Scientist: The target is a sigma factor-like helix-turn-helix DNA-binding protein from Streptomyces.

Target sequence: MADALASLPPAYREAIVESYAAGRTTRQTATALGLTHETVKSRVFHGLWQLRRILQEQGWASEAAGR

Starting antibody Fv, numbered sequentially along the heavy (H:) and light (L:) chains: VH: EVKLVESGGGLVKPGGSLKLSCAASGFTFSNPFDSWVRQTADKRLEWVASIPLLVNPSYSGSVKGRFTISRDIARNILYLQMSSLRSEDTAMYYCARLDNALLAMDHWGQGTLVTVSS VL: DVVVTQTPLSLPVSLGDQASISCRSSEVFSDDDLLSNLEWYLQKPGQSPKLLIYKVSNRAPGVPDRFSGSGSGTDFTLKISRVEAEDLGVYYCFDIFSLSQKFGGGTKLEIK

The two are predicted to dock like this:
């Protein structure tokens, strides 16, 4: 996880960390970072899209119902 | 006006190669996310590949190792380099761009036809 | 592998009818509210696919309110309250964020 997260572009990593690790909504993250809500959603989407594929390649899968 | 235009399709023999292009115009981008989607004669749609900004592209299992997606950001052109082509690669190839507000492919080109036949 | 099944494959209607199209996946499309992104696309004859619904239930710009999407988990539905001639074509469900990245097989909406 930490290695995969560190491999992301700084802007994507920042949007993910400020939302998920800090427990913020994407609107609150937008305010904290001085960005539009649309920009934060896009950065989170791009970062998580890549992160899930990195973790799948390493043999980790995201939680789904019934796992 | 936002526009995507594919080109480079044609007839090619099995085992051959072809490079598709998708010219984009009218976009102002901070974070483009581009994809190739193909449609076979039976009208089924199949995701082929996607290329986000600044991170690695991803490919469907059916094309991985044979196709390469790339993008010239300065010229605003998306590419698909296809090699080791097979008859099942015969399809209409669309480029599509994700809309940052919707997080969905809201912009599609008209398509370019690739026919792989002996 | 993941299978995404649309039913029916063909849906003959009279103009003014209500229509209902189902999308079902063998795997949950998204388990995160931020990333629940089931889309519906319409491809009219001779045209490229066009986005109709994003994030399960939101209409894309310019899409009439007779279109509505619903569902969660593995089961999703698109409804058209009063079918018009401009609605004819093939409908597909998809989730760009999913790891499977499978389109539904398509549902052809056509005149009886």
């Amino acid at each position: 996880m930490a290695d995969a997260l560190a491999s992301l572009p700084p802007a994507y990593r920042e949007a993910i960390v400020e939302s998920y690790a800090a427990g913020r909504t994407t609107r609150q993250t937008a305010t904290a970072l001085g960005l539009t809500h649309e920009t934060v959603k896009s950065r989170v989407f791009h970062g998580l899209w890549q992160l899930r594929r990195i973790l799948q390649e390493q043999g980790w899968a995201s939680e789904a119902a019934g796992r | 006006e936002v526009k995507l235009v594919e080109s480079g399709g044609g007839l090619v023999k099995p085992g051959g190669s072809l490079k598709l292009s998708c010219a984009a115009s009218g976009f102002t981008f901070s974070n483009p996310f581009d994809s190739w989607v193909r449609q076979t004669a039976d009208k089924r749609l199949e995701w082929v590949a996607s290329i986000p900004l600044l991170v690695n592209p991803s490919y469907s299992g059916s094309v991985k190792g044979r196709f390469t997606i790339s993008r010239d950001i300065a010229r605003n052109i998306l590419y698909l380099q296809m090699s080791s082509l097979r008859s099942e690669d015969t399809a209409m190839y669309y480029c599509a761009r994700l809309d940052n507000a919707l997080l969905a492919m809201d912009h599609w080109g008209q398509g370019t036809l690739v026919t792989v036949s002996s | 592998d993941v299978v995404v099944t649309q039913t029916p494959l063909s849906l003959p209607v009279s103009l003014g009818d209500q229509a209902s199209i189902s999308c079902r996946s063998s795997e949950v499309f998204s388990d995160d509210d931020l990333l629940s992104n089931l889309e519906w696309y319409l491809q009219k004859p001779g045209q490229s696919p066009k986005l109709l619904i994003y994030k399960v239930s939101n209409r894309a710009p310019g899409v009439p309110d007779r279109f509505s999407g619903s569902g969660s988990g593995t089961d999703f539905t698109l409804k058209i309250s009063r079918v018009e001639a401009e609605d004819l074509g093939v409908y597909y469900c998809f989730d760009i964020f999913s790891l499977s990245q499978k389109f539904g097989g398509g549902t052809k909406l056509e005149i009886k």

Colleague: However believable they look, the structures and binding effects here are computed, not measured.

Scientist: What does L:L35->Y do, in CDR-L1?

Colleague: It scores below the starting design, which remains the parent sequence. The leucine rests against target L48, whereas with tyrosine the model cannot place the antibody reliably. A rigid, polar-tipped ring may fit poorly in that hydrophobic spot.

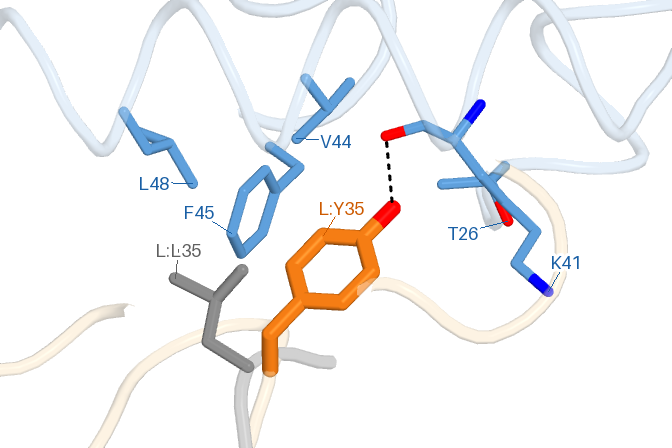
L:L35->Y is shown near target V44, F45 and L48, with the old side chain gray, the new one orange and target residues blue. Here and below, any dashes link polar atoms that lie close in one sampled model; the text counts only contacts that most of the models share.

Scientist: And H:L103->R, in CDR-H3?

Colleague: The calculation disfavors it, so the leucine stays. It lies against target F45, and the arginine version has no dependable pose. Putting a positive charge on a nonpolar contact, close to target K41, is a plausible cause.

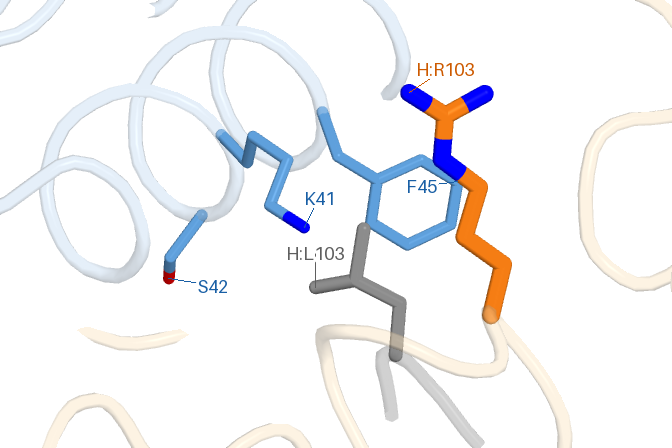
H:L103->R is shown with target K41, S42 and F45.

Scientist: How about H:V55->G/L:F97->M/L:S98->A?

Colleague: This candidate scores above the parent sequence and takes its place. In CDR-L3, flexible L:M97 keeps the phenylalanine's packing on target F45, L48 and W49 and makes a backbone hydrogen bond to R52. L:A98 retains the backbone bond to target R53, which needs no serine hydroxyl.

In CDR-H2, glycine gives up most of the valine's contact with target P9, Y12 and Q50, but neighboring H:L54 gains a backbone bond to Q50. Both loops may settle closer, though no single replacement can be credited.

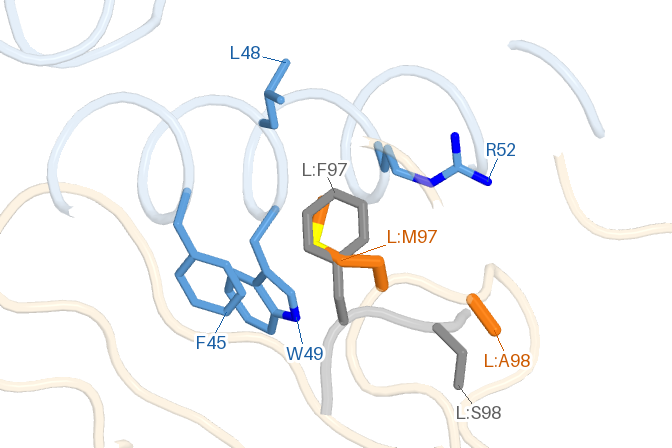
L:F97->M/L:S98->A is shown with target F45, L48, W49 and R52.

Scientist: What comes of H:N31->D/H:A101->S/L:L34->I?

Colleague: It is more likely to bind, by the model, and all three carry forward. In CDR-H3, the alanine only grazes target E38, while serine adds a hydroxyl and hydrogen-bonds to it. In CDR-H1, the asparagine's bonds to target Y12 and S42 give way to a backbone bond from H:D31 to H46. L:I34 keeps target V44 and trades Y20 for L48, a natural partner for a branched hydrocarbon. Their separate contributions are unknown.

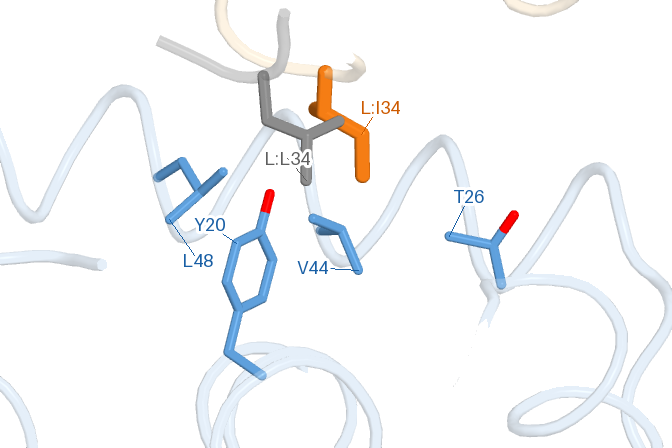
L:L34->I is shown with target Y20, T26, V44 and L48.

Scientist: Next is H:P52->Q/L:I34->Y/L:L99->D.

Colleague: That scores far below the parent sequence, yields no trustworthy pose and is dropped. H:P52 packs against target H46, W49 and Q50, L:I34 against V44 and L48, and L:L99 against R52. Each becomes more polar, which could disrupt packing across the site, but I cannot single one out.

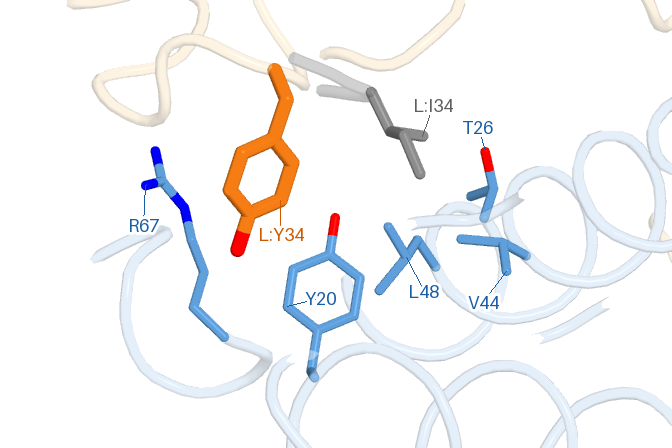
L:I34->Y is laid onto the earlier design's pose, with target Y20, T26, V44, L48 and R67.

Scientist: What about H:L53->G alone?

Colleague: It is predicted to be helpful and joins the parent sequence. The CDR-H2 leucine merely brushes target Y12 and H46, while glycine makes a backbone hydrogen bond to H46. Shedding a little-used side chain probably gives the backbone room or freedom to reach that partner.

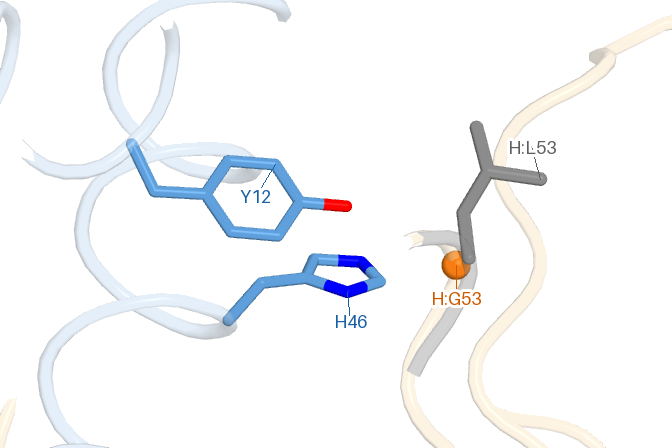
H:L53->G is shown with target Y12 and H46.

Scientist: And L:I96->L, in CDR-L3?

Colleague: It scores level with the parent sequence, so isoleucine stays. Both isomers pack on target F45, suggesting that either shape serves. L:Q101 gains a hydrogen bond to target R53 without a clear predicted benefit.

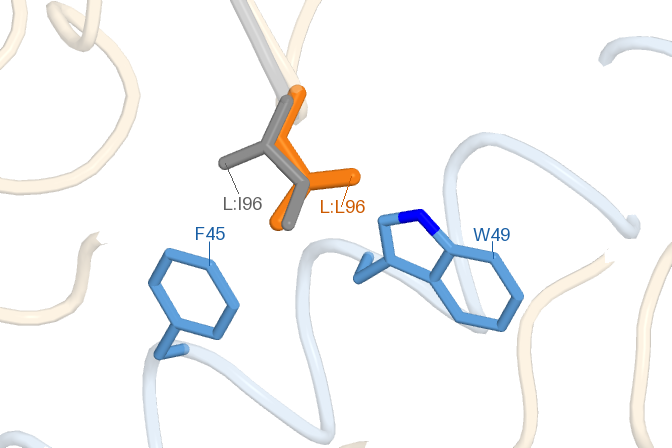
L:I96->L is shown with target F45 and W49.

Scientist: How does H:F33->W/H:P57->N/L:A98->E fare?

Colleague: The calculation strongly disfavors it, and it is set aside. Tryptophan in CDR-H1 meets the same target residues as phenylalanine, F45, H46 and W49, but nearby H:D31 loses its bonds to Y12 and H46. The larger ring might displace that loop. L:E98 loses the backbone bond to target R53 and forms no salt bridge, despite the arginines beside it. H:N57 gives up the proline's faint touch on target W49. Any of these could contribute.

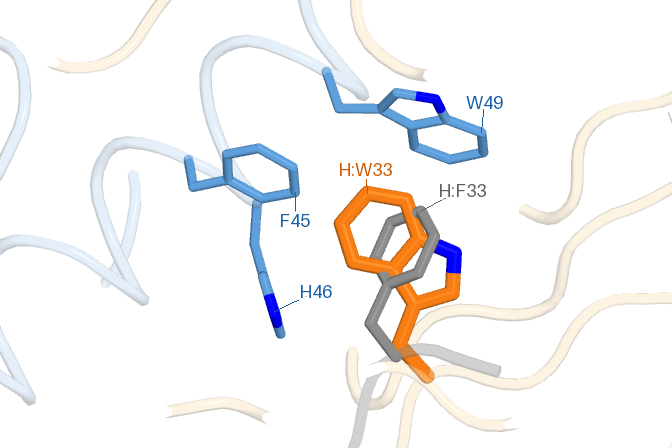
H:F33->W is shown with target F45, H46 and W49.

Scientist: What happens with L:L99->S?

Colleague: It is predicted to be harmless but no help, and is not adopted. The leucine packs on target R52 and Q56, whereas serine makes a backbone bond to Q56. This position apparently does not require a large hydrophobic side chain.

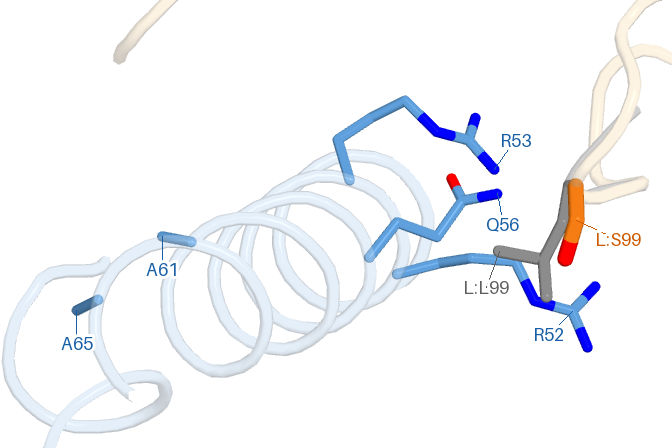
L:L99->S is shown with target R52, R53 and Q56.

Scientist: And H:P52->V/H:L103->I/L:L99->Y?

Colleague: This one is much less likely to bind, by the model, so the parent sequence stands. H:V52 keeps the proline's contacts with target W49 and Q50 and adds H46. However, H:D31 and H:G53 lose their backbone bonds to that histidine and H:F33 stops packing on it, although H:N100 gains a bond there. Proline may hold the loop in a useful shape.

H:I103 keeps target F45 but loses K41. L:Y99 packs on target R52 and makes backbone bonds to R53 and Q56. The disturbance around target H46 is a reasonable suspect, though unproven.

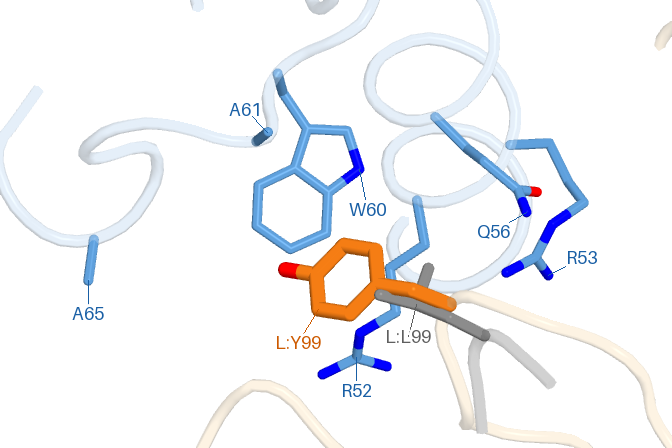
L:L99->Y is shown with target R52, R53, Q56 and W60.

Scientist: What of L:I96->L/L:Q101->P?

Colleague: The calculation neither favors nor disfavors the pair, and neither is kept. L:L96 now only skims target F45. Proline packs on target R53, which the glutamine hardly reaches, and L:L99 gains a backbone bond there. The gains and losses in CDR-L3 may cancel.

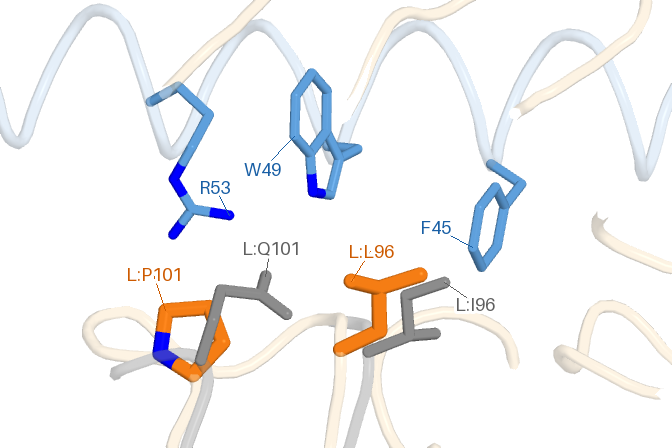
L:I96->L/L:Q101->P is shown with target F45, W49 and R53.

Scientist: Then there is H:G53->E/H:P57->N/H:N100->L.

Colleague: That is predicted to be very harmful and goes no further. H:N100 in CDR-H3 packs on target E38 and hydrogen-bonds to S42. Leucine has no polar group for that bond and makes little contact with either. H:E53 loses the backbone bond to target H46, and H:N57 again has no lasting contact. Lost polar contacts could explain the drop, but the replacements are not separated.

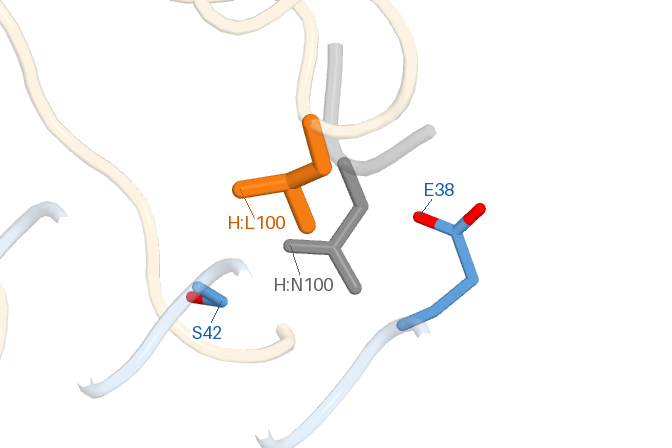
H:N100->L is shown with target E38 and S42.

Scientist: How does H:G53->Y/L:I34->L/L:A98->S compare?

Colleague: It scores about even with the parent sequence, which is retained. H:Y53 loses the backbone bond to target H46, and H:D31 exchanges its bonds to Y12 and H46 for one to S42. L:L34 keeps target V44 but shifts from K41, F45 and L48 toward Y20 and T26. L:S98 preserves the backbone bond to target R53. The contacts do not explain why these losses cost so little, but they show that glycine at H:53 is not indispensable.

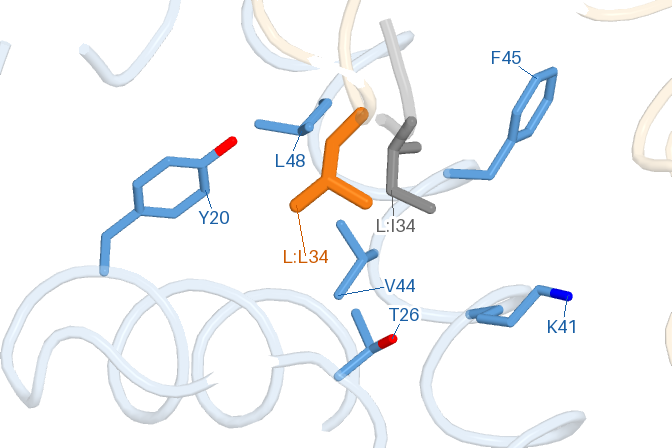
L:I34->L is shown with target Y20, T26, K41, V44, F45 and L48.

Scientist: What about H:L54->Y/H:N56->L, both in CDR-H2?

Colleague: The pair is less likely to bind, by the model, and is left out. Tyrosine reproduces the leucine's packing on target P9 and Y12 and its backbone bonds to Y12 and Q50. H:L56, though, loses the asparagine's backbone bond to target Q50. Asparagine readily adopts turn conformations that leucine resists, so loop shape may be responsible, although the tyrosine could also matter.

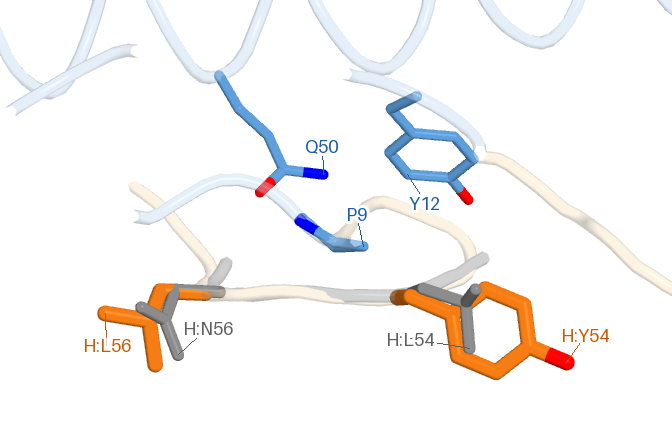
H:L54->Y/H:N56->L is shown with target P9, Y12 and Q50.

Scientist: And L:D33->E/L:S100->P?

Colleague: The calculation favors this candidate, and it becomes the parent sequence. Neither original residue holds a steady contact. The longer glutamate in CDR-L1 just reaches target T26 and K41, while the proline in CDR-L3 stays off the target. Elsewhere, L:L99 gains packing on target R53, L:Q101 a hydrogen bond to W49, and H:L103 packing on S42. The effect looks indirect, perhaps from proline steadying its loop or glutamate feeling the lysine's charge.

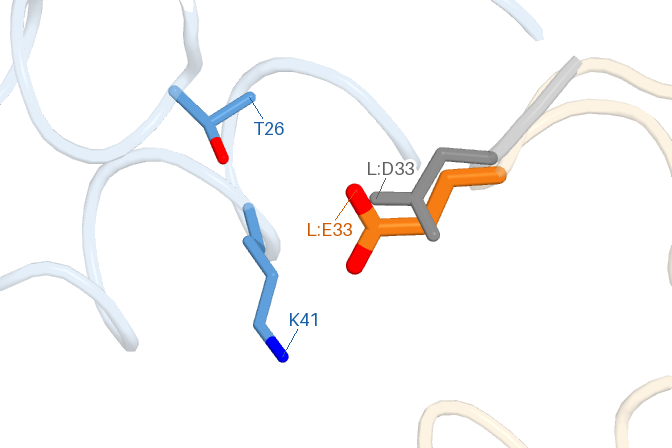
L:D33->E is shown with target T26 and K41.

Scientist: What does H:S30->T do, in CDR-H1?

Colleague: It is predicted to be neutral, so serine stays. Neither residue engages the target steadily, which may be why the extra methyl matters little. H:S101 loses a backbone bond to target E38 with no evident penalty.

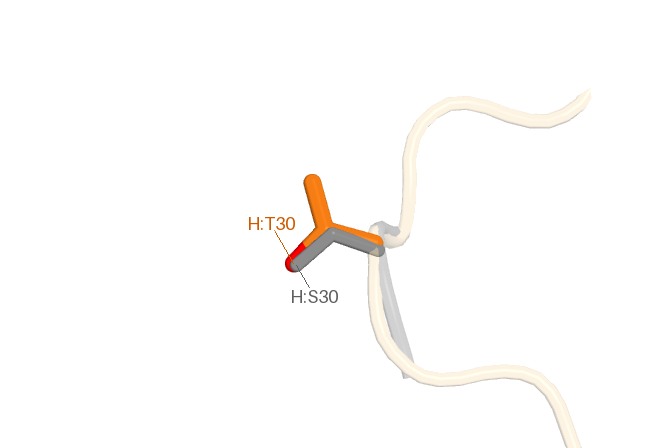
H:S30->T is shown with no target residue close enough to be drawn.

Scientist: Which design comes out best overall?

Colleague: The one carrying H:N31->D/H:L53->G/H:V55->G/H:A101->S and L:D33->E/L:L34->I/L:F97->M/L:S98->A/L:S100->P. It scores far above the start, and its interface is predicted with confidence.

Final sequences: VH: EVKLVESGGGLVKPGGSLKLSCAASGFTFSDPFDSWVRQTADKRLEWVASIPGLGNPSYSGSVKGRFTISRDIARNILYLQMSSLRSEDTAMYYCARLDNSLLAMDHWGQGTLVTVSS VL: DVVVTQTPLSLPVSLGDQASISCRSSEVFSDDEILSNLEWYLQKPGQSPKLLIYKVSNRAPGVPDRFSGSGSGTDFTLKISRVEAEDLGVYYCFDIMALPQKFGGGTKLEIK

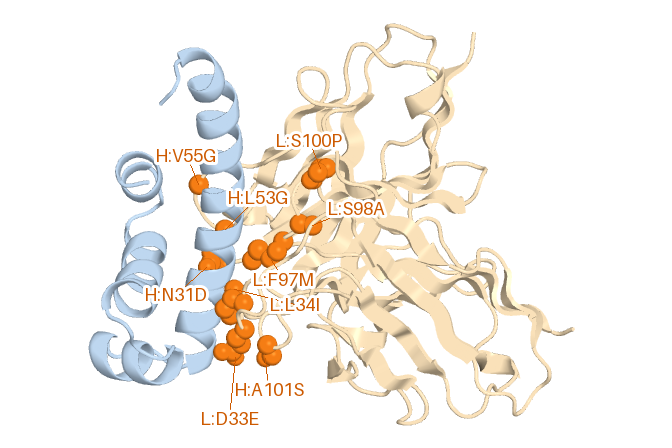
The whole final complex is shown with the target pale blue, the binder pale orange and side chains that differ from the start as orange spheres.

Scientist: So what does this target want from a binder?

Colleague: The predictions favor nonpolar cover for the helical face bearing target V44, F45, L48 and W49. That comes from phenylalanine at H:33, proline at H:52, leucines at H:98, H:103 and L:35, isoleucine at L:34, methionine at L:97, and isoleucine or leucine at L:96. H:L54 extends the packing to target P9 and Y12.

Around that core, they favor compact polar side chains: H:D31 for target Y12, H:N100 for S42, H:S101 for E38 and L:D32 for Y20. Framework residue H:K64 adds a salt bridge to target E57. Backbone bonds to target H46, Q50, R52 and R53 go with glycines in CDR-H2, asparagine at H:56 and a small residue at L:98, while L:99 accepts leucine or serine.

The clearest things to avoid, by the model, are tyrosine at L:35 and arginine at H:103. Replacing H:P52 or H:P57, enlarging H:F33, charging L:98, or putting leucine at H:56 or H:100 also looks risky, though that evidence comes only from combined replacements.